The surface that this binder covers is a helix studded with aromatic and positively charged side chains, with a turn and a strand alongside it. It belongs to a dinitrogenase iron-molybdenum cofactor biosynthesis domain-containing protein from a Deltaproteobacteria bacterium, and the binder is a nanobody. Every structure and outcome here is computed, not measured: plausible, but untested at the bench.

The target: MVGKMSETVVAIPEFNGIVAPRLDCASKIIIAHLQNGQIKDKQELNLNNVNPYQLIGILTEKGVQKVICYHLCRRDWYSLRANGIEVMARISGNVEEILKNLAAGKLSTSNAIPFWRKGTDGICRGKGRSRRGRRGRRWEQD

The starting binder: QVQLQESGGGLVQAGGSLRLSCAASGSISSINGMGWYRQAPGKQREFVAISLPRSTNYAGSVKGRFTISRDNAKNTVYLQMNSLEPEDTAVYYCNVFTELGEYWGQGTQVTVSA

Predicted structure:
């Protein structure tokens, strides 16, 4: 139906045109508006001075409905879901191509894809690290 | 796999109330959160409410009118909807999520007549 004008707003952490390896280490996020099979608008957000709480607030204010990423830590996953933002994880590759595929309805996920297999997969390593971070290796949370 | 069964939908007059239920079954030992989304005809699915172990959040349009609650012993989430308005008319979907993924119910229709 032509009158079905629903807009999808997505965010993708990005590095050099590619999905960033980890959301918690990303320095840039792309926020894209998709409608009628097309990318209608894109904007870049610099994350260098944005803590995790600020990021969630910005994504919510901008109406982001989905985050597409490769890896994310448990803190970020829970924060996104707590604010009603869906997560498509284990997605990699060229950001522009991913956006085009999503707009065309060609990108999907399985309900049961594990985000964290075991060990320290879910531990945050980036922004919002422990104040003990003189060594800076990983979060003590979770 | 987790299976979800919603119930409690129906037709109600504006100003009325409904209570939705969603029971989770199957491989449910690791449920981290449960919530509700809704989709009106011709619109995208939108967030309604979520219950996490230490927090609850609502969409602005339903805050103060809707209340989410959980019965962890029964792995069931409820949505008490008060002061219903015609704009609340939608299919309501239960959403359950774990560290391993998320699951959606088939939906239950809520229709609010003027």
């Amino acid at each position: 139906m032509v009158g079905k004008m629903s807009e999808t707003v997505v965010a993708i952490p990005e590095f050099n045109g590619i999905v960033a390896p980890r959301l918690d280490c990303a320095s840039k996020i792309i926020i894209a508006h998709l409608q009628n099979g097309q990318i209608k608008d894109k904007q870049e957000l610099n994350l260098n001075n944005v803590n995790p709480y600020q990021l969630i607030g910005i994504l919510t204010e901008k109406g982001v409905q989905k985050v597409i990423c490769y890896h994310l830590c448990r803190r970020d996953w829970y924060s996104l879901r707590a604010n009603g933002i869906e997560v498509m994880a284990r997605i990699s590759g060229n950001v522009e191509e991913i956006l085009k595929n999503l707009a065309a309805g060609k990108l999907s996920t399985s309900n049961a894809i594990p985000f964290w297999r075991k060990g320290t997969d879910g531990i945050c390593r980036g922004k919002g690290r422990s104040r003990r971070g003189r060594r800076g290796r990983r979060w003590e949370q979770d | 796999q987790v299976q979800l069964q919603e119930s409690g939908g129906g037709l109600v007059q504006a100003g009325g109330s409904l209570r939705l239920s969603c029971a989770a079954s199957g491989s449910i030992s690791s449920i981290n959160g449960m919530g509700w989304y809704r989709q009106a005809p011709g619109k995208q699915r939108e967030f309604v409410a979520i219950s996490l172990p230490r927090s609850t959040n609502y969409a602005g349009s339903v805050k103060g009118r809707f209340t989410i609650s959980r019965d962890n012993a029964k792995n069931t989430v409820y949505l008490q909807m008060n002061s219903l308005e015609p704009e609340d008319t939608a299919v309501y979907y239960c959403n359950v999520f774990t560290e391993l993924g998320e699951y959606w119910g088939q939906g239950t229709q809520v229709t609010v007549s003027a």

Numbering simply runs along each chain as shown. On the target, the helix offers R74, W77, Y78, R81 and A82, the turn offers G84, and the strand offers E86. On the binder, N32 in CDR1 hydrogen-bonds to Y78, while I50 and L52 in CDR2 pack on A82 and N57 hydrogen-bonds to its backbone. In CDR3, N95 hydrogen-bonds to R81, F97 packs on W77 and R81, and E102 forms a salt bridge with R81. From the framework, Y37 and F47 meet G84, and R45 pairs with E86. This design is the first lead.

If N57->S/E99->D/L100->R were made, would you call the result a stronger or weaker binder? Weaker, by prediction, so the starting design stays. N57 holds the backbone of A82, whereas E99 and L100 only graze the target. The model settles on no reliable pose for the variant, so the new contacts can't be read, and the three replacements can't be told apart.

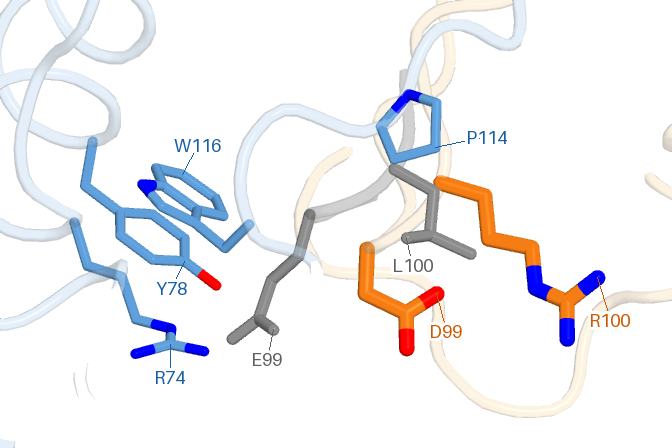
E99->D and L100->R, laid onto the earlier design's pose, near target residues R74, Y78, P114 and W116, with old side chains gray, new ones orange and the target blue. These views use one predicted model apiece and draw its polar contacts as dashes; the description keeps to bonds found in a majority of the models.

Quick question: does E102->Q in CDR3 make the binder bind the target better? No, it is predicted to bind worse, and the current lead is kept. E102 forms a salt bridge with the target's R81. Glutamine is similar in size but carries no charge, so losing that attraction is the likely reason. This replacement came alone, so the result belongs to it.

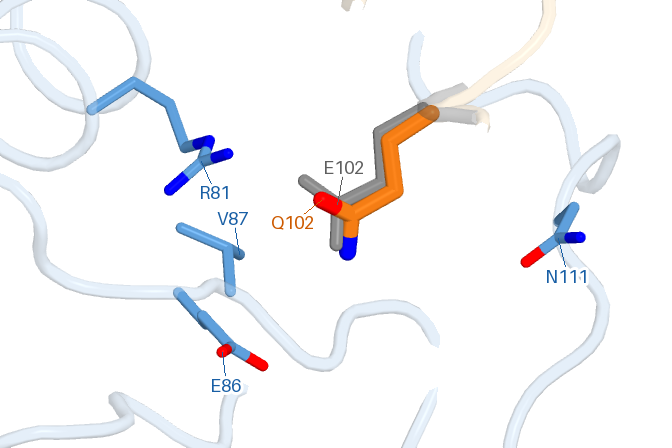
E102->Q, laid onto the earlier design's pose, near target residues R81, E86, V87 and N111.

I would like to ask, if you don't mind, whether N57->I/L100->M/G101->S is bad news for the binding of the binder. Yes, the prediction is bad news, and the lead does not change. L100 and G101 have only slight contact with the target's I113 region, but N57 bonds to the backbone of A82. Isoleucine's side chain cannot hydrogen-bond, which may explain part of the loss, though the other two replacements could share in it.

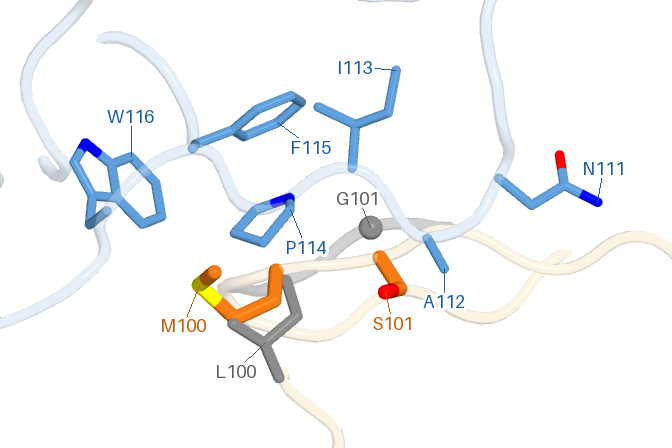
L100->M and G101->S, laid onto the earlier design's pose, near target residues N111, I113, P114 and F115.

Does the G101->V variant retain less affinity for the target than the current lead? No, it is predicted to hold more, and it becomes the new lead. G101 has no side chain and merely brushes I113. V101 packs on the target's N111, probably because it has some bulk to offer. Elsewhere, the backbone of Q44 gains a hydrogen bond to S6, and W104 now packs on E86.

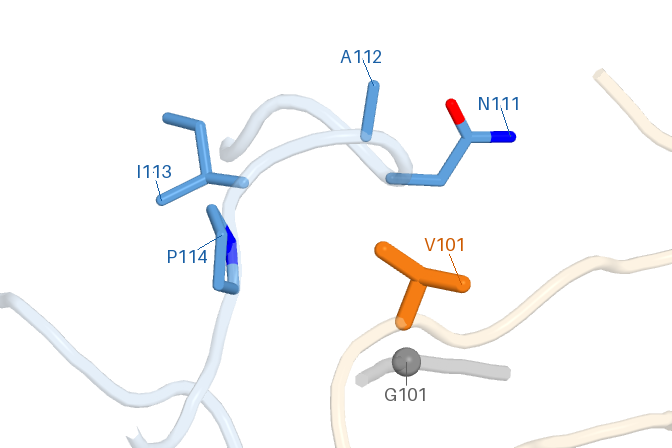
G101->V near target residues N111, A112, I113 and P114.

Now take that lead and make I50->Y/F97->M/L100->Y. Stronger or weaker? Much weaker, by prediction, so V101's design remains in front. I50 packs on A82 in CDR2, and F97 lies against W77 and R81 in CDR3. Methionine gives up the aromatic ring that F97 sets beside W77, which may hurt, but three replacements arrived together and the variant has no dependable pose.

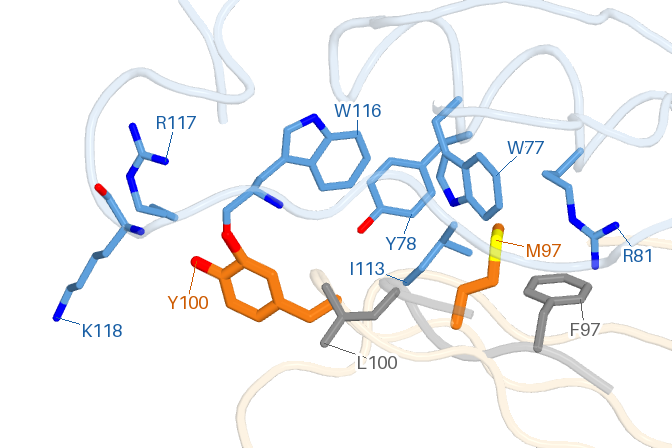
F97->M and L100->Y near target residues W77, Y78, R81 and I113.

Does N32->M/I50->Y/L100->W make the binder bind better? No, it is predicted to bind far worse, and the lead stands. N32 both hydrogen-bonds to and packs on the target's Y78. Methionine can still pack but has no comparable polar group, a plausible cost. I50->Y is here again in losing company, yet neither round isolates it.

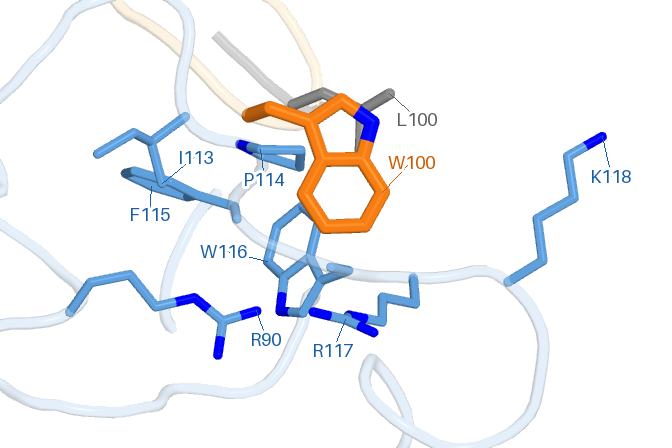
L100->W, laid onto the earlier design's pose, near target residues I113, P114, F115 and W116.

Would L100->F/E102->A be bad news for binding? Yes, very bad news in the prediction, and the lead is unchanged. Alanine has no charge with which to answer R81, so the salt bridge from position 102 cannot survive. That fits the earlier loss with glutamine. How much the phenylalanine at 100 adds to the damage remains unknown.

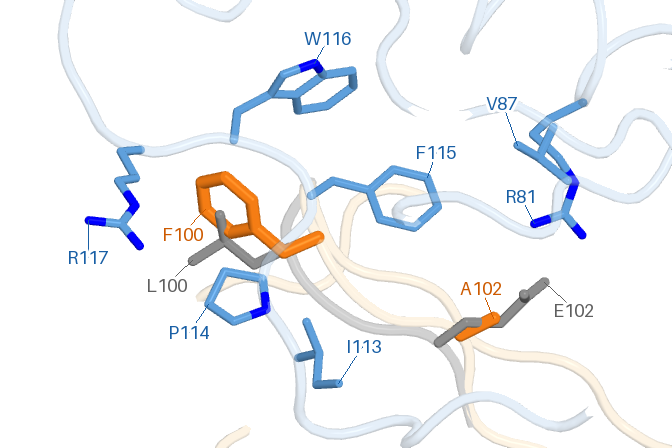
L100->F and E102->A, laid onto the earlier design's pose, near target residues R81, V87, I113 and F115.

Does the N57->T/V101->R variant retain less affinity than the current lead? Yes, it is expected to retain less, and it is set aside. This time the model shows the new contacts. T57 keeps the hydrogen bond to the backbone of A82, but R101 loses the packing on N111 and only grazes P114. The contacts therefore point towards position 101 as the weak spot, without proving it.

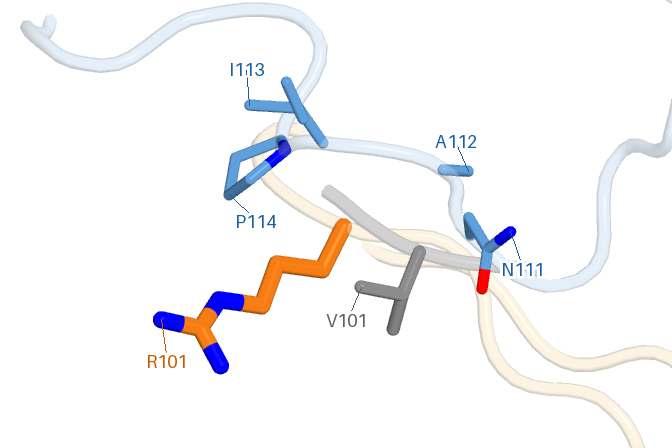
V101->R near target residues N111, A112, I113 and P114.

What about F97->H/T98->S/Y103->F: a stronger binder or a weaker one? Far weaker, by prediction, and the lead holds its place. F97 is the main contact of the three, packing on W77 and R81, while T98 and Y103 have only light contact with W77 and N111. Histidine is smaller and more polar than phenylalanine, so it may suit W77 less well. The round can't confirm that.

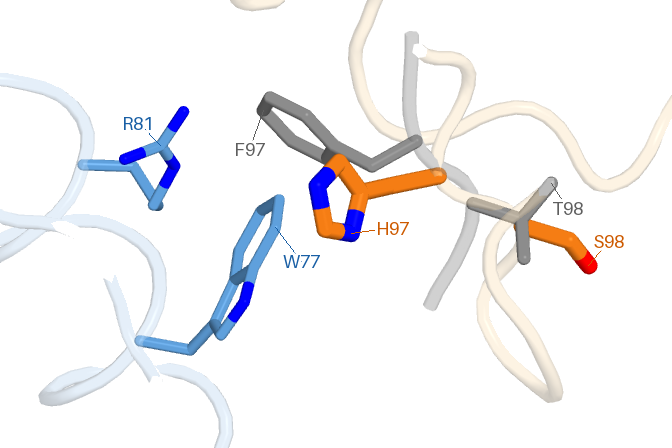
F97->H and T98->S near target residues W77 and R81.

Does N32->W/E99->M/L100->R help the binder hold on? No, it is predicted to bind far worse, and nothing is carried forward. In the current lead, E99 has a salt bridge with the target's R74 and a hydrogen bond to Y78, and N32 also bonds to Y78. Methionine cannot replace E99's charge, and R100 adds a positive charge to CDR3 near a target surface already rich in it. Either could contribute.

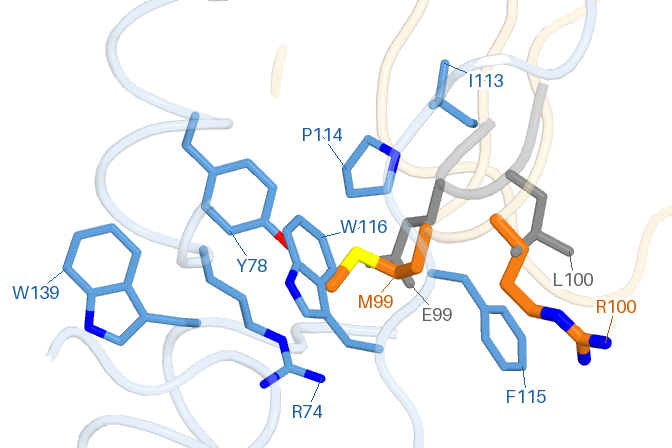
E99->M and L100->R near target residues R74, Y78, I113 and W116.

Is N32->D/S55->V bad news for the binder? No, the prediction is good news, and the pair makes a new lead. D32 keeps both the hydrogen bond to Y78 and the packing on it. In CDR2, S55 had no steady contact, while V55 lightly touches A82. These are small changes on paper, so the contacts only partly explain the gain, and the two replacements can't be credited separately.

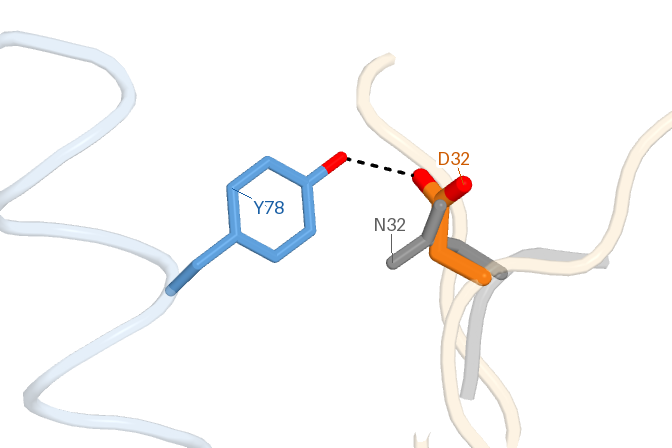
N32->D near target residue Y78.

Does the L52->R/N95->L/E99->D variant retain less affinity than this lead? Yes, far less in the prediction, so it is dropped. Three working contacts are disturbed at once: L52 on A82, N95 with R81, and E99 with R74 and Y78. Arginine puts a charge where L52 had packed on small, apolar A82, a likely poor exchange, but not one this round can isolate.

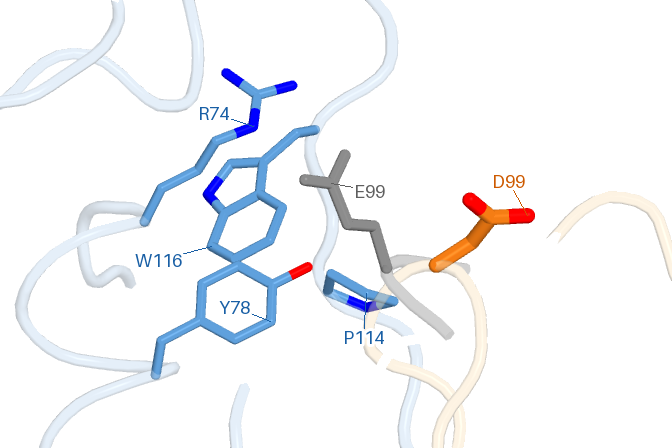
E99->D, laid onto the earlier design's pose, near target residues R74, Y78, P114 and W116.

If R54->D were made in CDR2, would the binder be stronger or weaker? Weaker, by prediction, and the lead stays. Here the contacts offer no explanation, because neither R54 nor D54 touches the target steadily. The replacement does reverse a charge, but whether that matters is not something the interface shows.

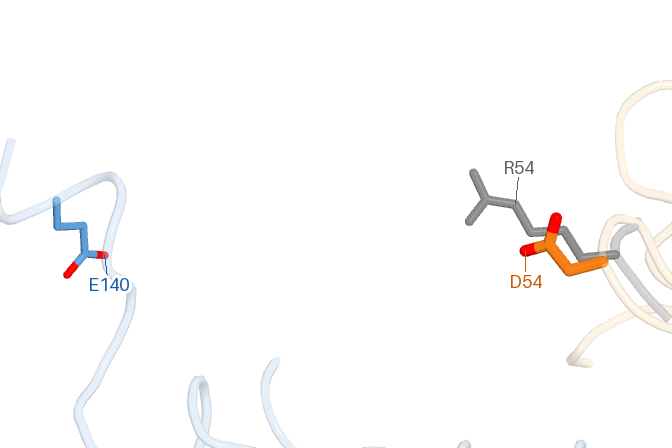
R54->D near target residue E140.

Does T98->S/E99->F/E102->D make the binder bind better? Yes, binding is predicted to go up, and the trio becomes the new lead. F99 gives up the salt bridge to R74 but packs on C73, R74, W77, D121 and G122, and its backbone bonds to Y78. D102 keeps the salt bridge with R81, and its backbone bonds to N111. The backbone of S98 bonds to W77. Broader packing by the aromatic ring may well help, though the credit is shared.

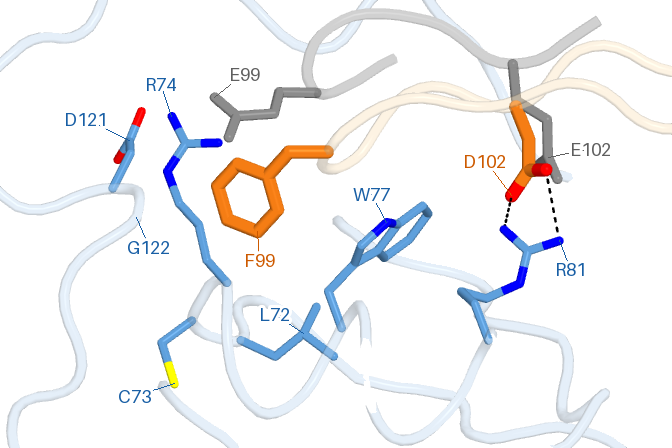
E99->F and E102->D near target residues R74, W77, R81, D121 and G122.

Would N95->L, on its own, be bad news? Yes, seriously bad news by prediction, and the lead is kept. N95 hydrogen-bonds to the target's R81. Leucine's side chain cannot, and L95 finds no steady contact. The whole pose shifts as well, and D32 loses Y78. Losing a polar partner for R81 is the likely start of the trouble.

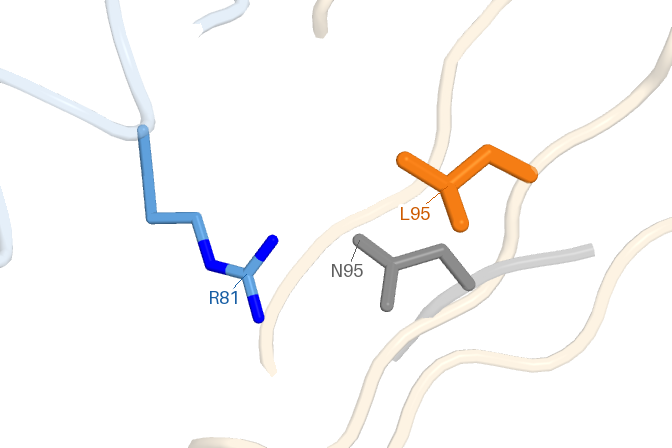
N95->L near target residue R81.

And does the F99->G variant retain less affinity than the current lead? Yes, it is expected to retain less, so F99 stays. Glycine has no side chain to pack, and G99 only skims W77 and R81. The pose shifts here too, and the bonds to Y78 from positions 32 and 99 disappear. Since nothing else was replaced, this loss supports F99 as a real contributor in the model.

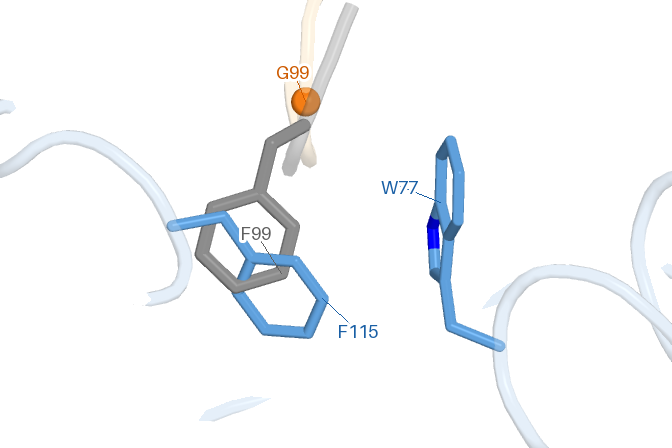
F99->G, with the old binder laid onto the new pose, near target residues W77 and F115.

The best design is therefore the lead that carries N32->D, S55->V, T98->S, E99->F, G101->V and E102->D, and it is predicted to bind far better than the start.

The final binder: QVQLQESGGGLVQAGGSLRLSCAASGSISSIDGMGWYRQAPGKQREFVAISLPRVTNYAGSVKGRFTISRDNAKNTVYLQMNSLEPEDTAVYYCNVFSFLVDYWGQGTQVTVSA

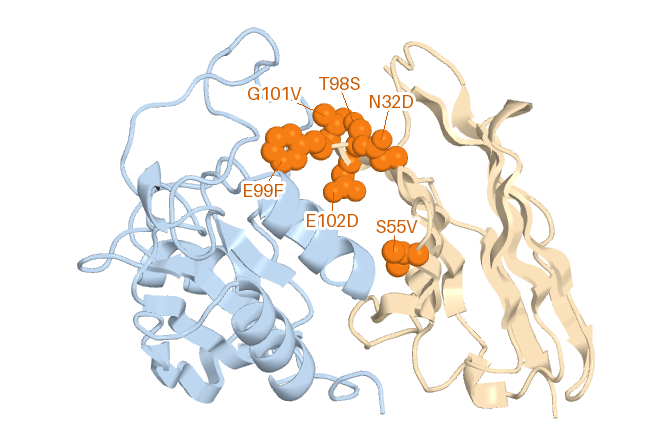
The whole final complex, with the target pale blue, the binder pale orange and the side chains that differ from the start shown as orange spheres.

So what does this target want from a binder? Above all, the predictions favor a CDR3 that answers R81 and covers W77. Position 102 calls for an acid: aspartate serves within a winning trio, while neutral glutamine loses on its own. Position 95 calls for asparagine, since leucine alone costs a great deal. Position 99 does well with phenylalanine, and glycine there is a loss.

Position 101 favors valine over glycine; serine and arginine appeared only in losing groups. Phenylalanine at 97 and leucine at 100 are best left alone for now, as every round that replaced either one lost, though always in company. Around the helix, position 32 wants a polar side chain that can bond to Y78, and position 57 one that can reach the backbone of A82. I50 and L52 supply apolar packing near A82, and the bulkier or charged replacements tried there fell in mixed rounds. Keep R54 too, even though its contacts don't say why.